Design review of a minibinder against an Ig-like domain-containing protein

The target was an Ig-like domain-containing protein from Archelosauria.

Target sequence: QKSFLWTVALMVFAWVEHVIAKKDGLDQPAIKEPITLAVLNMEPVNVARGGMNVTLKCMIEISGTIIQISWEKIHGKSKQTIAVLHPEEGFAPQGEYQGRVSLKNNSLTDATIILHNISFSDSGEYVCKAVTFPLGNTESSTTVTVLGMFAS

Starting binder sequence: MEKIEEKREKFLEIVKKVLGSDFKAIKKGAYLFSSGAITYEFEFKYKGKYYHLFILEKKGKLKVYLTPKNGSPVKKEEILKMEEIIKKALNQ

Computed backbone of the complex, before any changes:
């Protein structure tokens, strides 16, 4: 009976430390890399012809836990979320992008998307945003330029 | 669609009540996954610092994550305390 209580306490203690360590990445890894949030490797410009697909690269190097990644399209002063990627729940295109955007690779560190069947209205600035714990978020932008279909 | 946005607004009001008058919402979102899970996000300012709040709803249970926004330094203890306060309020 006494050893049973000690065993339960050890299991609870180990569980709490595991949870704290996941949330406390700032304490342990941040001592060596305190200000690095996430590095997003993206292309500055993407050019494609109408009717084709365009690949928007976003490779993620992190020093924390990814909570969620999102892709946004910039509309003047506002941002439209076009897709989100959750580590456990997967990839979720939003609104009009359902059926038009796909994840290139099933990887937590590769949020590269493919935007299908593009038109002139798809031209503009797109943002890849990574939200990480405990360090916070980082984002980077890329531009899509859509050319006419009749470049013969 | 309206239901997840209505729930997002309920969560926002709970967070606003808990944090008080120093809370200012900047961005909000709600996203449905094919699994049936929903994530709700709020970007907000509180006492001069910027935060990102995520709430994962799956099968009636909530997971709550609070992180600093824009790399602003916020002490670990402060983040965990705020996260726990918000988590308790959301589960009431």
């Amino acid at each position: 009976q006494k050893s049973f209580l000690w065993t339960v306490a050890l299991m609870v203690f180990a569980w709490v430390e595991h949870v704290i360590a996941k949330k406390d990445g700032l304490d342990q890894p941040a001592i060596k890399e305190p200000i690095t949030l996430a590095v997003l490797n993206m292309e500055p410009v993407n050019v494609a012809r109408g009717g084709m697909n365009v690949t928007l690269k976003c490779m993620i190097e992190i020093s924390g836990t990814i909570i969620q990644i999102s892709w946004e399209k910039i509309h003047g002063k506002s941002k439209q979320t076009i897709a989100v990627l959750h580590p456990e729940e997967g990839f979720a295109p939003q609104g009009e992008y359902q059926g038009r955007v796909s994840l290139k690779n099933n990887s937590l560190t590769d949020a590269t998307i493919i935007l299908h069947n593009i038109s002139f209205s798809d031209s503009g600035e797109y943002v890849c945003k990574a939200v990480t714990f405990p360090l916070g978020n980082t984002e980077s932008s890329t531009t899509v330029t859509v050319l006419g279909m009749f470049a013969s | 669609m309206e239901k997840i946005e209505e729930k997002r607004e309920k969560f926002l009001e709970i967070v606003k009540k808990v944090l008080g008058s120093d809370f200012k919402a900047i961005k909000k979102g709600a996203y449905l996954f094919s699994s049936g899970a929903i994530t709700y996000e709020f970007e907000f300012k509180y006492k001069g610092k910027y935060y990102h709040l995520f709430i994962l709803e799956k099968k009636g249970k909530l997971k709550v994550y609070l992180t600093p926004k824009n790399g602003s330094p916020v002490k670990k203890e402060e983040i965990l305390k705020m996260e726990e306060i918000i988590k308790k309020a959301l589960n009431q």

All structures and outcomes here were computed, and none was checked by experiment.

Round 1 introduced P68K/N70S, and predicted binding was stronger. Binder Pro68, on strand 4, had rested against target Leu135 and Gly136. Lys68 kept the Leu135 contact and formed a backbone-to-backbone hydrogen bond with target Asn137. In the following loop, Ser70 bonded to Asn137, as Asn70 had, and also reached Leu135. Removing proline frees a backbone NH, which may have helped the chains pair, though neither mutation was tested alone. This became the working design.

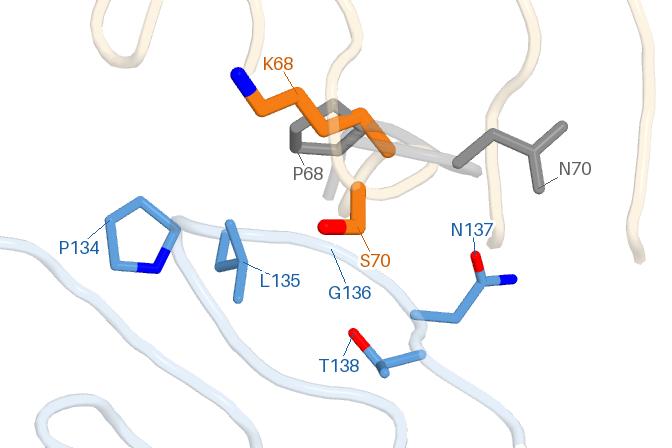
P68K/N70S beside target Leu135, Gly136 and Asn137, with old side chains in gray, new ones in orange and target residues in blue. Throughout, dashed lines are the polar contacts of just the one model drawn; the text counts only contacts that most of the models share.

With S35P/Y50L/T67S/K76L in round 2, predicted binding was much weaker. The binder's loop residue Ser35 had hydrogen-bonded to target Glu89, which proline could not do. On strand 4, Ser67 preserved threonine's bond to the target Thr132 backbone but lost its packing against target Ile67 and Gly136. On helix 2, Leu76 retained only the second of lysine's two target partners, Phe133 and Pro134. Binder position 50 made no lasting contact either way. The losses may have added up, and the set was dropped.

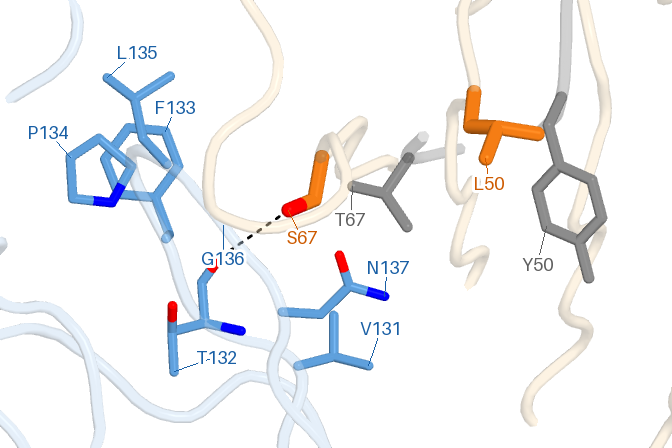
T67S and Y50L, with the target stretch from Val131 to Asn137.

Round 3, T67P/K76R, weakened predicted binding and was discarded. Binder Pro67 lay against target Ile67 and Val131 but, having neither a hydroxyl nor a backbone NH, gave up the bond to target Thr132. Binder Arg76 left target Phe133 and Pro134 for a salt bridge with target Glu33. The new charge pair apparently did not make up for the loosened hold on the target's Phe133 region.

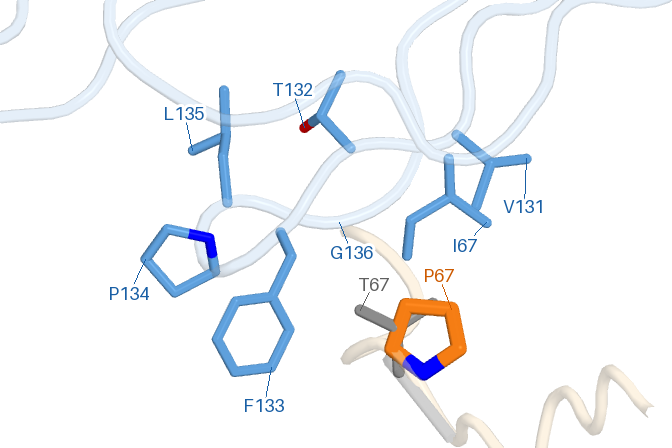
T67P among target Ile67, Val131, Thr132 and Phe133.

Predicted binding was also weaker after L56M/K58I, both on strand 3, in round 4. Binder Met56 packed against target His86 and Glu89, which leucine had only grazed. However, binder Lys58 had formed a salt bridge with Glu89, and the shorter, uncharged isoleucine scarcely reached it. Losing that charge partner was a plausible cause, and the working design stayed as it was.

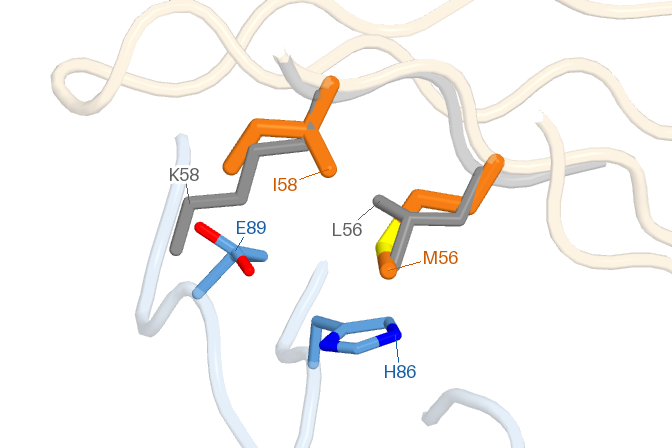
L56M/K58I next to target His86 and Glu89.

Round 5 brought L32N/F33S to strand 1 and left predicted binding far weaker. Binder Phe33 had covered target Val84, His86, Glu89, Gly90 and Ala92, whereas serine touched only Glu89. Binder position 32 stayed at the fringe, near target Ala92 and Gln94. Removing the aromatic ring probably uncovered a central packing surface, although the asparagine may have contributed. Neither mutation was kept.

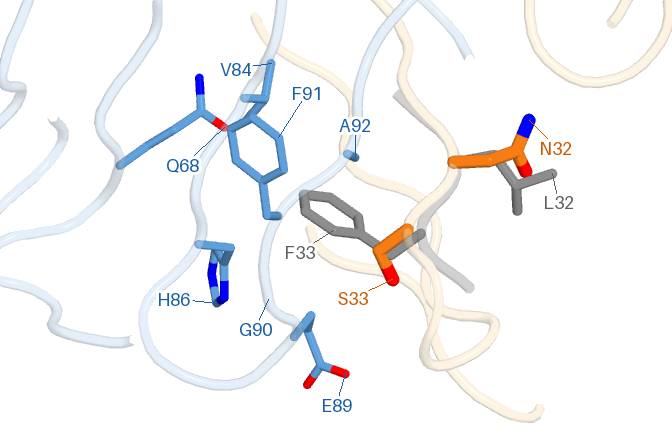
L32N/F33S facing target Val84, His86, Glu89 and Ala92.

In round 6, L32V/M82L gave stronger predicted binding. Binder Val32 merely brushed target Ala92 and Gln94, like the leucine before it, and position 82 on helix 2 had no stable target contact, so local contacts did not explain the gain. Elsewhere, binder Glu41 and Lys63 gained salt bridges to target Lys129 and Glu88, while the backbone bond from binder Lys68 to target Asn137 disappeared. Valine favors strands and may have steadied the binder's sheet. Both mutations were carried forward.

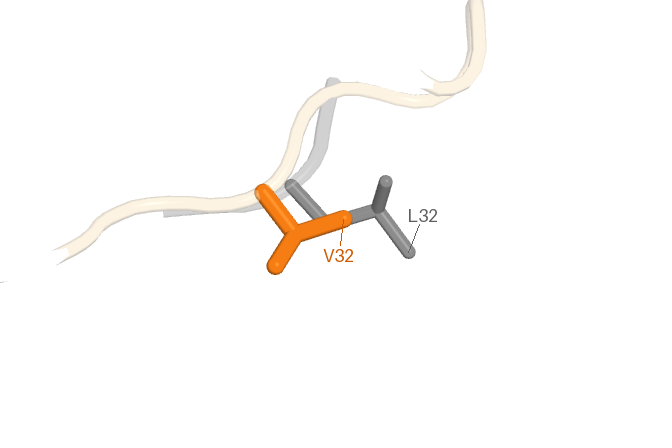
L32V, with no target residue near enough to be drawn.

The K28E/E78F pair of round 7 made predicted binding much weaker. Neither binder position had been in steady contact with the target. Phe78, on helix 2, now packed against target Trp15 and Leu26, and the binder shifted, its Thr67 losing hold of target Ile67 and the Thr132 backbone. An added hydrophobic group may have drawn it toward a competing patch, though the charge reversal on strand 1 was not tested separately. The pair was set aside.

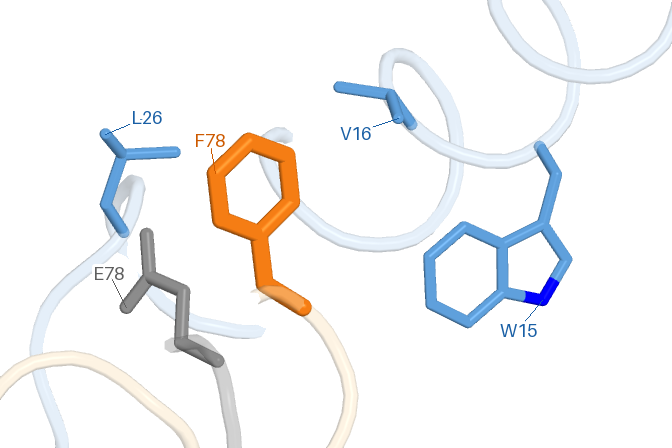
E78F near target Trp15, Val16 and Leu26, with the old binder laid onto the new pose.

Round 8 tested K17E/D22E, and predicted binding was essentially unchanged. These binder positions, in helix 1 and a loop, did not engage the target before or after, which probably explained their tolerance. The working design was retained.

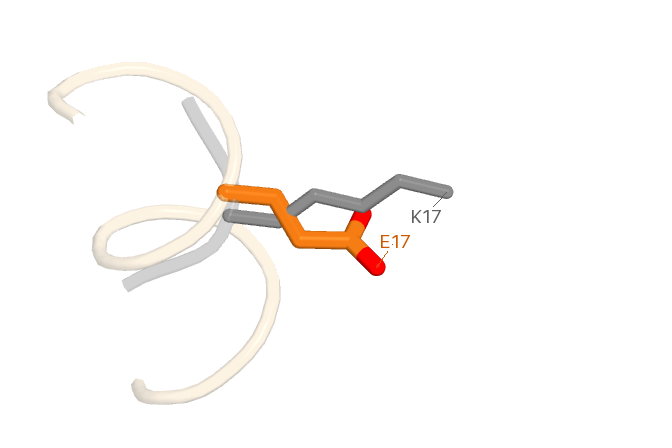
K17E, with no target residue close enough to show.

K24E/K75S, in round 9, likewise left predicted binding about level and was not adopted. Neither binder lysine, on strand 1 and in a loop respectively, had a persistent target partner, and neither replacement found one.

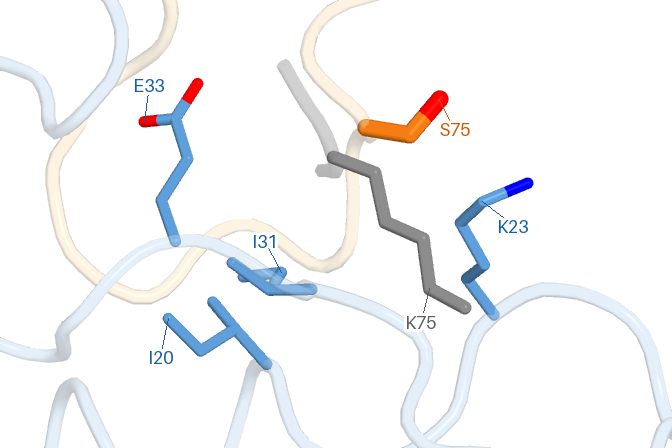
K75S with target Ile20, Lys23, Ile31 and Glu33.

Round 10 combined H52F/S70N, with no appreciable change in predicted binding. On strand 3, binder Phe52 kept histidine's contact with target Val131 and extended to Asn137. The restored binder Asn70 added packing and hydrogen bonding to Asn137, while binder Glu43 lost its salt bridge to target Lys129. The added contacts brought no net benefit, and the mutations were left out.

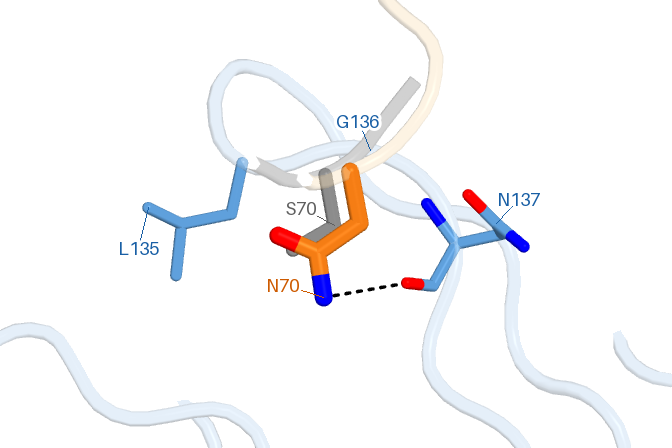
S70N beside target Leu135, Gly136 and Asn137.

Predicted binding grew stronger in round 11 with A37S/Y46F/H52L/Y65D. On strand 2, binder Ser37 kept alanine's packing against target Glu89 and added a hydrogen bond, a natural pairing of hydroxyl and carboxylate. Binder Leu52 touched target Val131 and Asn137, Asp65 on strand 4 touched target Ile67 as tyrosine had, and position 46 remained out of contact. Binder Lys27 also moved off target Lys129, easing a like-charge approach but losing a salt bridge to target Glu72. The serine was an appealing explanation, but no mutation was isolated. All four entered the working design.

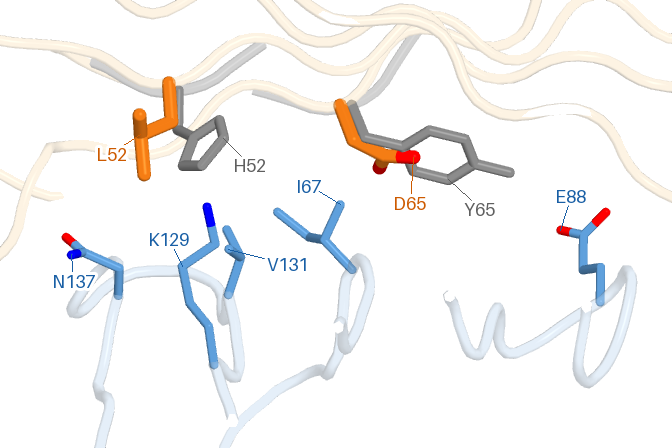
H52L and Y65D, with target Ile67, Val131 and Asn137.

Round 12 made F33W/K69E, for weaker predicted binding. Binder Trp33 kept phenylalanine's partners and added target Leu85 and Gly90, but binder Tyr31 and Val32 lost contact with target Gln94, and binder Thr39 lost its hydrogen bond to target Gln68. The larger ring may have displaced its neighbors. Binder loop position 69 stayed marginal with either charge. The pair was not retained.

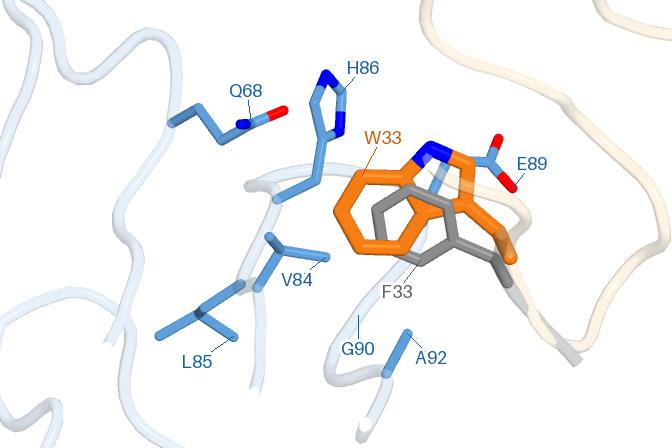
F33W against target Val84, Leu85, His86, Glu89 and Ala92.

After V32M/K63Y in round 13, predicted binding held roughly steady. Binder Met32 maintained valine's hydrogen bond to target Gln94, which used the binder's backbone. On strand 4, Tyr63 abandoned lysine's salt bridge with target Glu88, suggesting that this bridge was dispensable unless methionine offset its loss. The working design did not change.

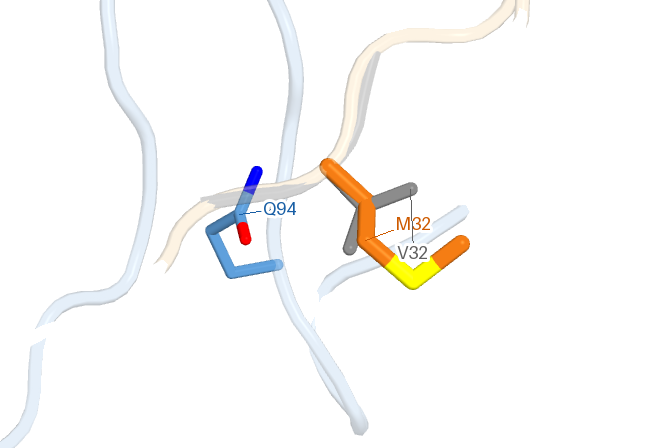
V32M near target Gln94, with the old binder overlaid on the new pose.

Round 14, T67G/K68Y, produced far weaker predicted binding and was dropped. Binder Thr67 had packed against target Ile67, Thr132 and Phe133 and hydrogen-bonded to the backbones of Thr132 and Gly136. Glycine left only a glancing contact with target Ile67, and binder Tyr68 skimmed target Leu135 where lysine had packed. Strand 4 seemed to have lost its anchor.

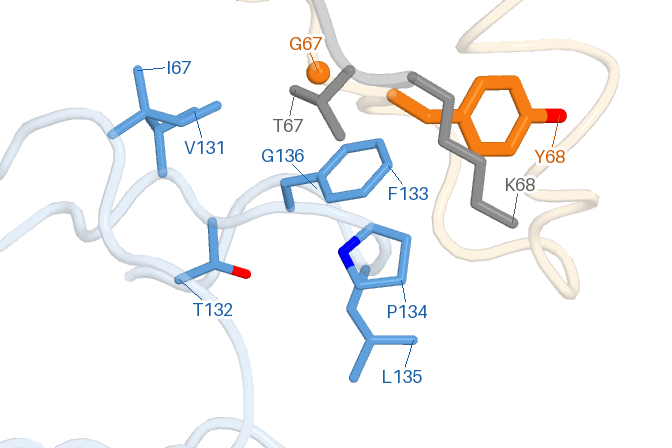
T67G/K68Y opposite target Ile67 and the stretch from Val131 to Gly136.

With T39Y/T67I in round 15, predicted binding was much weaker too. Binder Ile67 packed against target Ile67, Val131, Phe133 and Gly136 but lacked threonine's hydrogen bonds. On strand 2, binder Tyr39 still bonded to target Gln68 and spread onto Val84 and His86, while binder Phe33 lost Val84. Both the missing hydroxyl at position 67 and crowding by the tyrosine could have been responsible. Neither mutation was adopted.

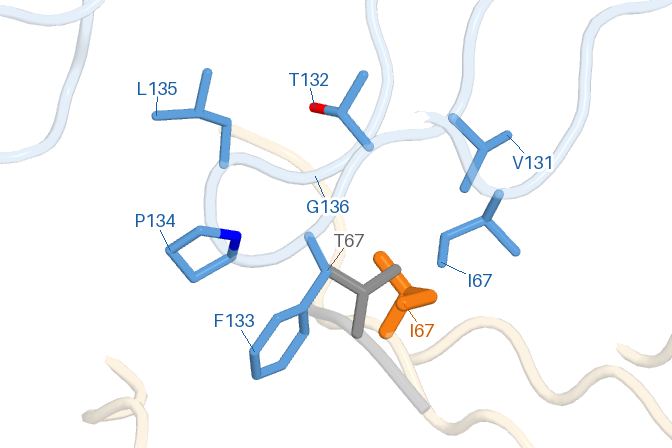
T67I among target Ile67, Val131, Thr132, Phe133 and Gly136.

The best design came from round 11 and carried L32V/A37S/Y46F/H52L/Y65D/P68K/N70S/M82L. Its interface was modelled with confidence, and its predicted binding was far stronger than that of the starting binder.

Final binder sequence: MEKIEEKREKFLEIVKKVLGSDFKAIKKGAYVFSSGSITYEFEFKFKGKYYLLFILEKKGKLKVDLTKKSGSPVKKEEILKLEEIIKKALNQ

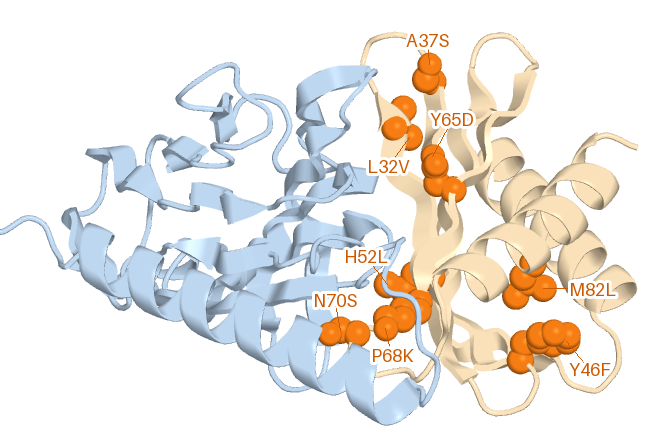
The final complex, with the target in pale blue, the binder in pale orange and side chains that differ from the start as orange spheres.

Overall, the predictions favored a binder sheet that gripped two target regions. Over target Val84, His86 and Ala92, they favored phenylalanine at binder position 33, flanked by Tyr31, with a small Thr39 bonding to target Gln68. Target Glu89 was best served by hydroxyls at binder positions 35 and 37 and a positive Lys58. Along target Ile67 and Val131 to Asn137, they favored threonine at binder position 67, offering both a methyl for packing and a hydroxyl for bonding, although every replacement came with other mutations. Supporting it were hydrophobic Leu52 and Phe54, lysine at 68, a small polar residue at 70, and Lys76, Ile79 and Leu80 against target Phe133. The predictions argued against variants that shrank or enlarged Phe33, replaced Thr67, removed partners of target Glu89 or put an aromatic at binder position 78. Charge changes away from the interface made little difference in rounds 8 and 9, and extra packing did not reliably strengthen predicted binding when hydrogen bonds or salt bridges were lost with it.